Nanobody design against an ABM domain-containing protein

The target was an ABM domain-containing protein from Pseudomonadota.

Target sequence: MTAMNVVHMRVKPGKEDDYVRLHQEMDIRSMPGGRNFWLIRSGERSFVVVGEWDSLEAMANARPAMVANLDKLRPLLEDLGGGRGLTEPWSGEVSLHVKP

Its site comprised helical residues from Leu56 to Arg74, a loop from Gly82 to Thr87, and the strand residues Asn5, Pro89, Trp90 and Ser91. The binder was a 125-residue nanobody, numbered sequentially rather than by an antibody scheme.

Starting design: EVQLLESGGGLVQPGGSLRLSCAASGRTFIIIHMGWFRQAPGKGREFVATISLINGATYYGDSVKGRFTISRDNSKNTAYLQMNSLRAEDTAVYYCAADNVIGLDIDNEKQYYYWGQGTQVTVSS

The two are predicted to dock like this:
């Protein structure tokens, strides 16, 4: 069953272009079970990564690769505050997909 | 609703062993990781260990790596923490915790939404 994850990050002032460049350089197509990946710019320094996966198991198995990619980004990231650290994630199986 | 039922704490001598259990009940299908945090008097909560209920991957805090082993029984929605070679500094209240997300910072207590009431572990000579 299709699964998705969403990860919110805030970038340090002046690091926005470097952050986008690092994502362009990442080979996220090599993650088994990955389908589509989007980087959404939701504010001047606010970004949301969206991943679509073949299954929740595929996403879970890709976690080490996702962490390795995050490690490259950490120097560019600002703490989100409130104890959240550098990332705020959501994930799950898709319960409803409405196609046009 | 998810409820976590903890068991297995107690008093043990240095070098001894204890096994903690945490059984989840309720809407358990949403749980991704189960694990433990601990809190010694006057300190914040420290990540101990967690295990994925999806693929069985295990993660350990640096202070317990090599001495503690986390495992699961998905048929019982239960995680187990085997604590060996216990030391005085392992004395704490151990809290079972569960999350509902495949997060990248799995040692962050704020990403765990479900918590047990805590089990005292005391290591003393």
């Amino acid at each position: 069953m299709t699964a998705m994850n969403v990860v919110h990050m805030r970038v340090k002032p002046g690091k926005e272009d470097d952050y986008v460049r690092l994502h362009q350089e990442m080979d996220i197509r090599s993650m088994p079970g990955g389908r589509n990946f989007w980087l959404i710019r939701s504010g001047e320094r606010s970004f949301v990564v969206v991943g679509e996966w073949d299954s929740l198991e595929a996403m879970a198995n890709a976690r080490p690769a996702m962490v390795a990619n995050l490690d490259k980004l950490r120097p560019l990231l600002e703490d989100l505050g409130g104890g959240r650290g550098l990332t705020e994630p959501w994930s799950g199986e898709v319960s409803l997909h409405v196609k046009p | 609703e998810v409820q976590l039922l903890e068991s297995g704490g107690g008093l043990v001598q240095p070098g001894g062993s204890l096994r903690l259990s945490c059984a989840a009940s309720g809407r358990t299908f949403i749980i991704i990781h189960m694990g433990w945090f601990r809190q010694a008097p006057g300190k914040g909560r420290e990540f101990v260990a967690t295990i994925s209920l999806i693929n069985g991957a295990t993660y350990y805090g640096d202070s317990v790596k090599g001495r503690f082993t986390i495992s699961r029984d998905n048929s019982k929605n239960t995680a187990y923490l085997q604590m060996n070679s216990l030391r005085a500094e392992d004395t704490a209240v151990y809290y079972c915790a569960a999350d509902n997300v495949i997060g990248l910072d799995i040692d962050n207590e704020k990403q765990y939404y479900y918590w047990g009431q805590g089990t005292q572990v005391t290591v003393s000579s």

The nanobody's CDR2 lay against target residues Leu56 to Arg63, while CDR3 reached across helix, loop and strand. All structures and effects on binding described here were predicted by a model, and none was measured experimentally.

(1) The CDR3 swap Gly103Ser left the ranking essentially unchanged. Serine kept glycine's backbone hydrogen bond to target Arg63, while binder Ile102 gained packing on that arginine and binder Gln111 bonded to the backbone of target Thr87. A small side chain appeared tolerable, but the starting design remained the running best.

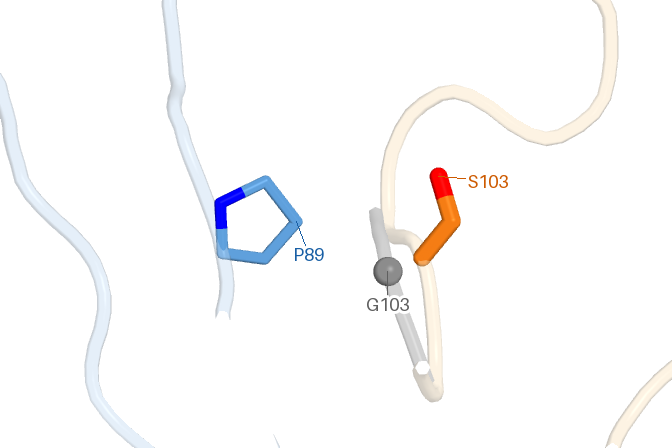
Gly103Ser beside target Pro89, with the old side chain in gray, the new in orange and target residues in blue. Here and below, any dashes link polar atoms that lie close in one sampled model; the discussion ignores those that don't recur across predictions.

(2) A mutant combining Tyr59Thr in CDR2 with Ile102Leu, Ile106His and Asn108Thr in CDR3 ranked far worse. Thr59 lost tyrosine's packing and hydrogen bond with target Arg63, and Thr108 lost the bond to target Gly83. Leu102 shifted from target Leu56 and Ala60 toward Arg63 and Met66, and His106 added a bond to Arg63. The losses may have outweighed the gains, though no swap could be blamed individually.

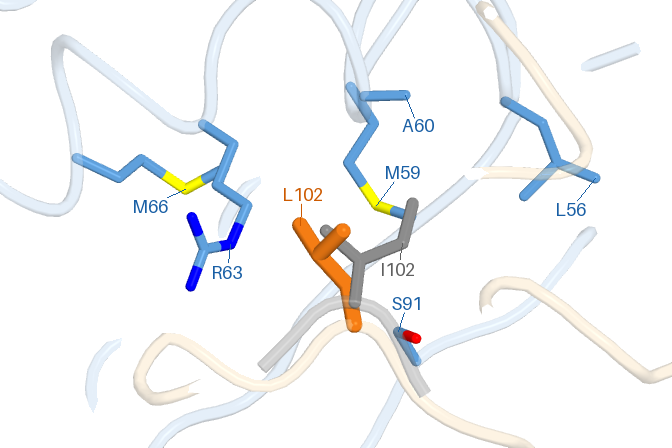
Ile102Leu among target Leu56, Met59, Ala60, Arg63, Met66 and Ser91.

(3) On its own, Asn108Lys was expected to hurt binding. Asparagine's amide had bonded to the backbone of target Gly83, whereas the long, flexible lysine found no stable partner. The lost bond may have contributed.

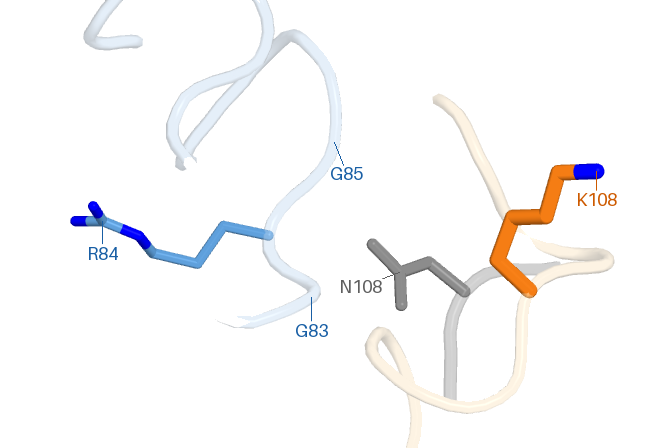
Asn108Lys near target Gly83, Arg84 and Gly85.

(4) With Tyr59Gln, the nanobody was about as likely to bind, by the model. Glutamine only grazed target Arg63, which tyrosine had both packed against and bonded to, and binder Ile54 lost contact with target Leu56. The tyrosine thus seemed dispensable, although the swap was not retained.

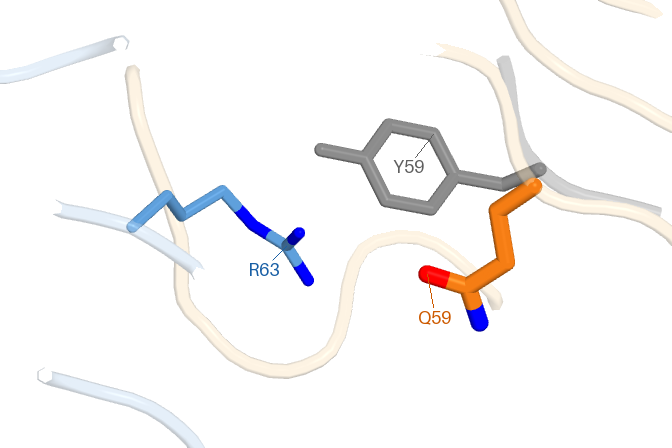
Tyr59Gln beside target Arg63.

(5) Ile54Arg in CDR2, together with Asp105Tyr and Ile106Met in CDR3, ranked far worse. The model could not place this mutant reliably. The original residues had supplied, respectively, packing on target Leu56, Glu57 and Ala60, a salt bridge to Arg74, and packing on Arg63. Tyrosine could not replace that charge pairing, but the individual effects remained unknown.

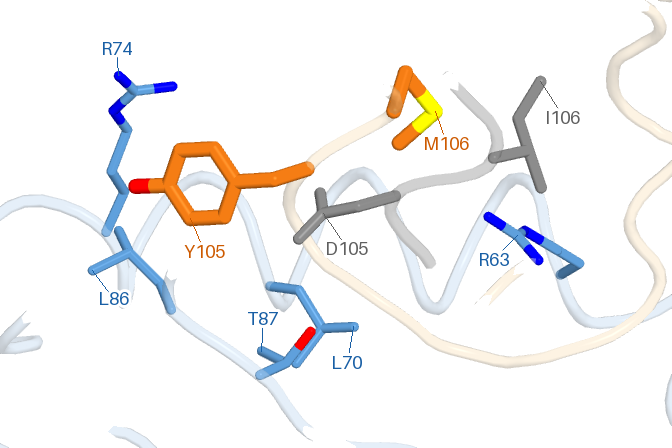
Asp105Tyr and Ile106Met with target Arg63, Leu70, Arg74, Leu86 and Thr87.

(6) The CDR3 swap Asn100Pro made binding less likely, by the model. Both residues merely brushed target Ser91, yet binder Val101 lost its packing on Ser91 and binder Ile102 its packing on target Leu56. Proline's constrained backbone may have displaced these neighbours.

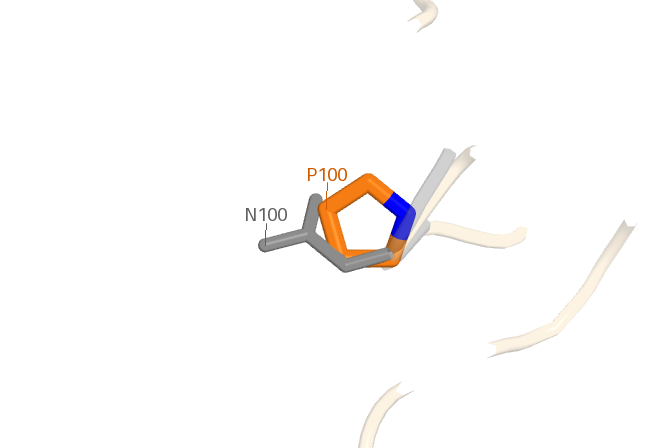
Asn100Pro, with no target residue near enough to be drawn.

(7) Together, the CDR3 swaps Val101Ile, Asn108His and Gln111Leu were expected to hurt considerably. Ile101 kept target Pro89 and Trp90 but lost Ser91, and His108 gave up the bond to target Gly83. Leu111 packed on Pro89, which glutamine had hardly reached, while binder Ile54 and Ile102 both left target Leu56. The added nonpolar contact apparently did not offset the losses.

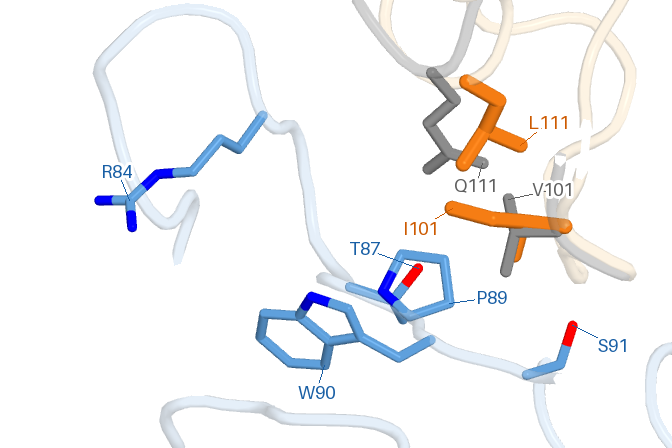
Val101Ile and Gln111Leu with target Arg84, Thr87, Pro89, Trp90 and Ser91.

(8) The mutant carrying Asn55Gln in CDR2 and Gly103Glu and Gln111Val in CDR3 was far less likely to bind, by the model. No dependable pose emerged. Asn55 had bonded to target Asn61 and the Ala60 backbone, and Gly103 to Arg63. A longer amide might have spoiled the former bonds, or glutamate might have crowded glycine's place.

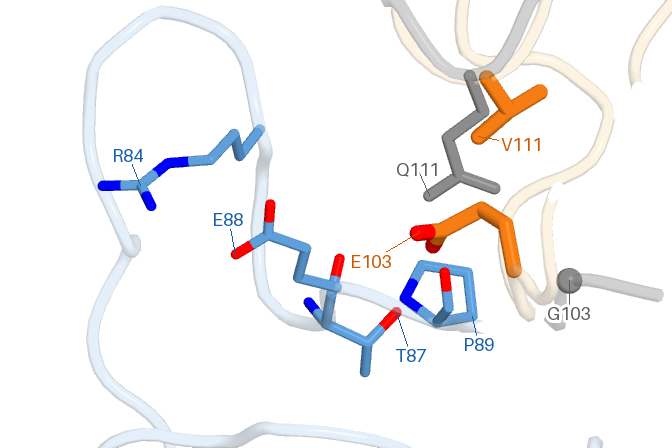
Gly103Glu and Gln111Val, overlaid on the earlier design's pose, near target Arg84, Thr87, Glu88 and Pro89.

(9) Asn108Tyr alone ranked worse. Tyrosine preserved the hydrogen bond to target Gly83 and added packing on Arg84 and Gly85. The contacts did not explain the decline, and showed that keeping this bond was not sufficient.

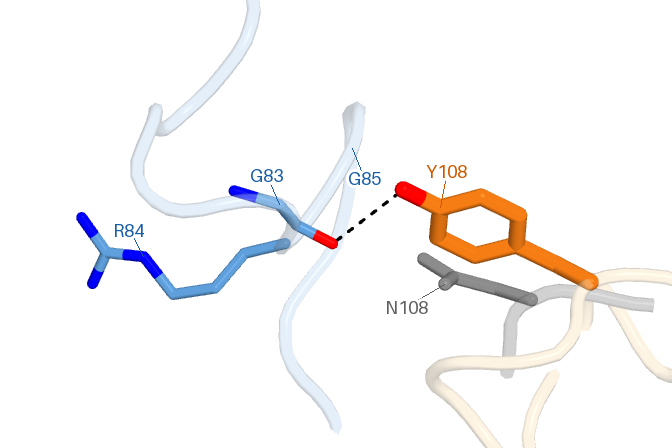
Asn108Tyr beside target Gly83, Arg84 and Gly85.

(10) Combining Ile32Asp in CDR1 with Gly103Ser and Asn108Lys was expected to hurt. The pose shifted: Asp32 packed on target Arg63, whereas isoleucine had grazed Leu56, and Ser103 left Arg63 for target Thr87 and Pro89. Lys108 only skimmed the target loop. Binder Arg27, Phe29 and Ile30 gained contacts, but Ile54 lost its packing on target Leu56, Glu57 and Ala60, apparently a poor exchange.

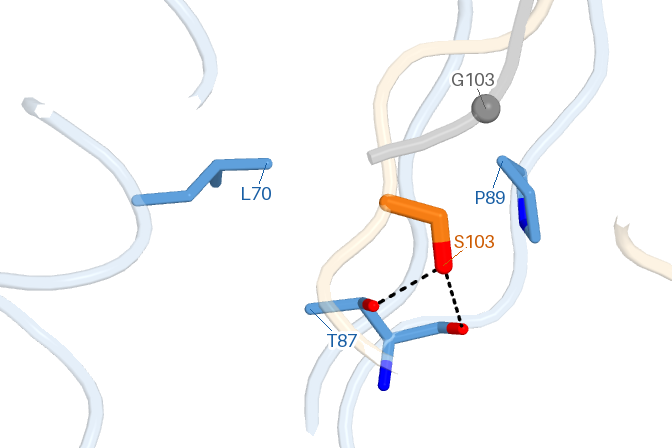
Gly103Ser with target Leu70, Thr87 and Pro89.

(11) Four adjacent CDR3 swaps, Gly103Ile, Leu104Trp, Asp105Val and Ile106Ala, ranked far worse. The resulting placement was too uncertain to interpret. This stretch had held target Arg63 through backbone bonds, covered Met66, Val67 and Leu70 with leucine, and paired with Arg74. Added bulk and lost charge were both plausible causes.

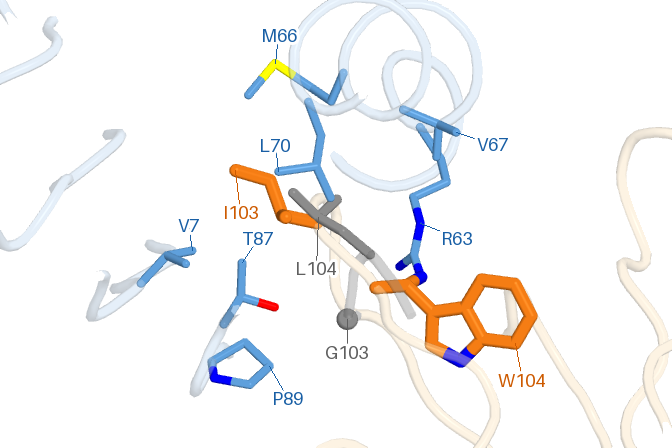
Leu104Trp and Gly103Ile near target Arg63, Met66, Val67, Leu70, Thr87 and Pro89.

(12) Val101His, Ile102Phe and Gly103Ser were together expected to make little difference. His101 kept target Pro89 and Trp90 and bonded to the Ser91 backbone, while the larger Phe102 traded target Leu56 for Arg63 and Met66. However, binder residues 59 and 103 lost their bonds to Arg63, and Asn108 its bond to target Gly83. Gains and losses seemingly cancelled, and the starting design was still the running best.

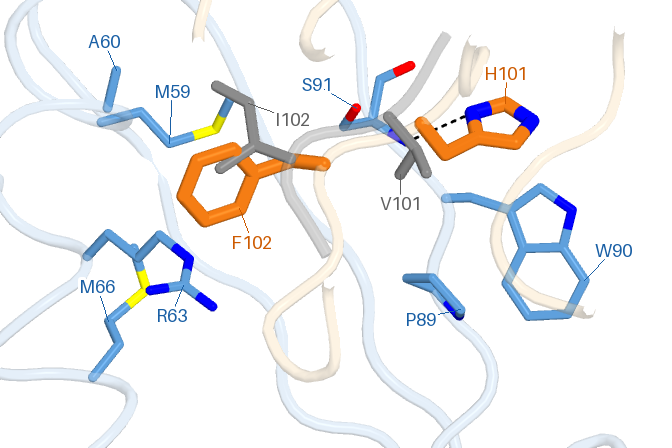
Ile102Phe and Val101His with target Met59, Ala60, Arg63, Met66, Pro89, Trp90 and Ser91.

(13) With Tyr59Leu, Asn100Pro, Leu104Arg and Gln111Arg, binding became far less likely, by the model. The complex had no trustworthy arrangement. Arginine was probably ill suited to replace Leu104 on the nonpolar target residues Met66, Val67 and Leu70, although the proline had already been unfavourable alone.

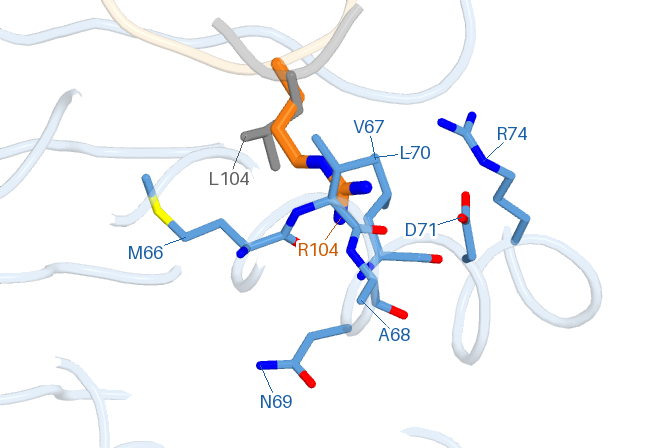
Leu104Arg, overlaid on the earlier design's pose, near target Met66, Val67, Leu70, Asp71 and Arg74.

(14) The mutant with Val101His, Gly103Ser and Asp105Glu ranked better and became the running best. His101 again bonded to the backbone of target Ser91, and Ser103 kept its bond to Arg63. Where aspartate had paired with target Arg74, the longer glutamate packed on Gly85 and Leu86 and bonded to Leu86 and Thr87. Binder Ile102 exchanged target Leu56 for Arg63, and binder Leu104 lost target Val67. Comparison with mutant 12 suggested that glutamate's reach mattered, but the two also differed at position 102.

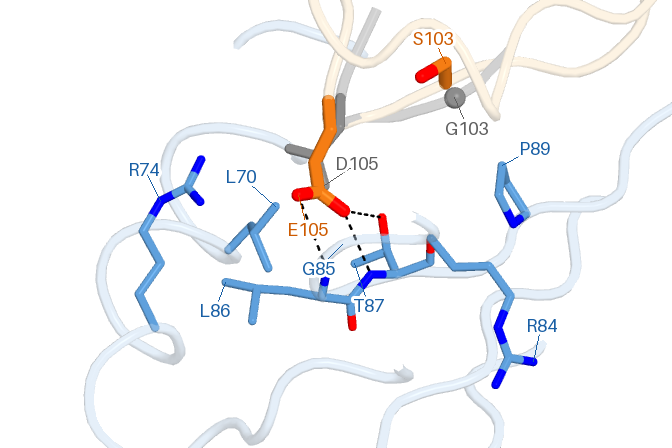
Asp105Glu and Gly103Ser with target Leu70, Arg74, Gly85, Leu86, Thr87 and Pro89.

(15) Added to that design, the CDR1 swap His33Asp was expected to help and was carried forward. Histidine had scarcely met target Arg63, whereas aspartate formed a salt bridge with it. This charge pairing probably outweighed the loss of the binder's His101 bond to target Ser91, Leu104 packing on Leu70 and Ile106 packing on Arg63. Binder Leu104 also regained target Val67.

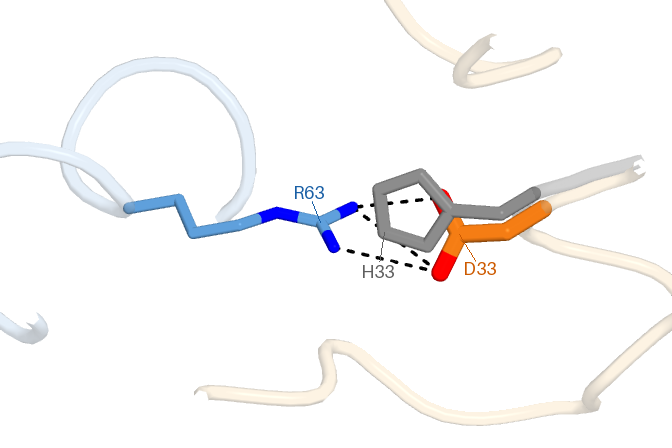
His33Asp beside target Arg63.

(16) Ile32His, Ile102Phe, Asn108Lys and Lys110Gly together made binding more likely, by the model, and all were kept. His32 traded packing on target Leu56 for a hydrogen bond to Ser91, and Phe102 extended to target Met66. Lys108 packed on target Arg84 and Gly85 in place of asparagine's bonds to the loop, while Gly110 replaced lysine's packing with a backbone-to-backbone bond to target Gly83. Binder Glu105 gained a salt bridge to target Arg74, and binder His101 recovered its Ser91 bond. No swap was isolated, and Asn108Lys, unfavourable alone earlier, may have been either accommodated or outweighed.

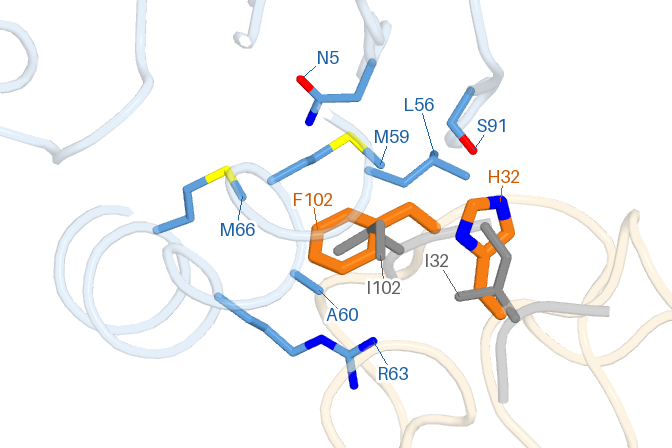
Ile102Phe and Ile32His with target Asn5, Leu56, Met59, Ala60, Arg63, Met66 and Ser91.

This last mutant was the overall best, ranking far better than the start, with a confidently predicted interface.

Final design: EVQLLESGGGLVQPGGSLRLSCAASGRTFIIHDMGWFRQAPGKGREFVATISLINGATYYGDSVKGRFTISRDNSKNTAYLQMNSLRAEDTAVYYCAADNHFSLEIDKEGQYYYWGQGTQVTVSS

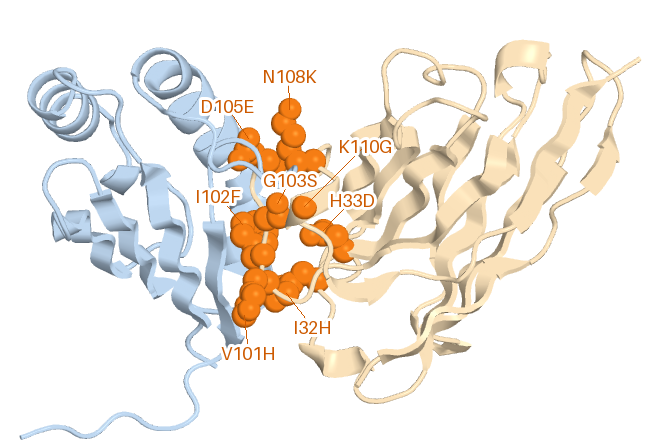
The final complex, with the target in pale blue, the binder in pale orange and side chains differing from the start as orange spheres.

The predictions favoured a binder organised around target Arg63, with aspartate at binder position 33 supplying a salt bridge, the only gain traced to a single swap. In the best design, a large hydrophobic residue at 102 covered target Met59, Ala60 and Met66, a small residue at 103 bonded to Arg63 through its backbone, and Leu104 lay on target Met66 and Val67. Glutamate at 105 linked target Arg74 to Leu86 and Thr87, and histidines at 32 and 101 bonded to target Ser91. Binder Ile54 and Asn55 provided nonpolar packing and amide bonds around target Ala60, though neither was tested alone.

The predictions disfavoured proline at binder position 100, and lysine or tyrosine at 108 as lone swaps in the starting design. Large side chains at 103, tryptophan or arginine at 104, and loss of the acid at 105 also appeared best avoided, although that evidence came only from mutants with several swaps.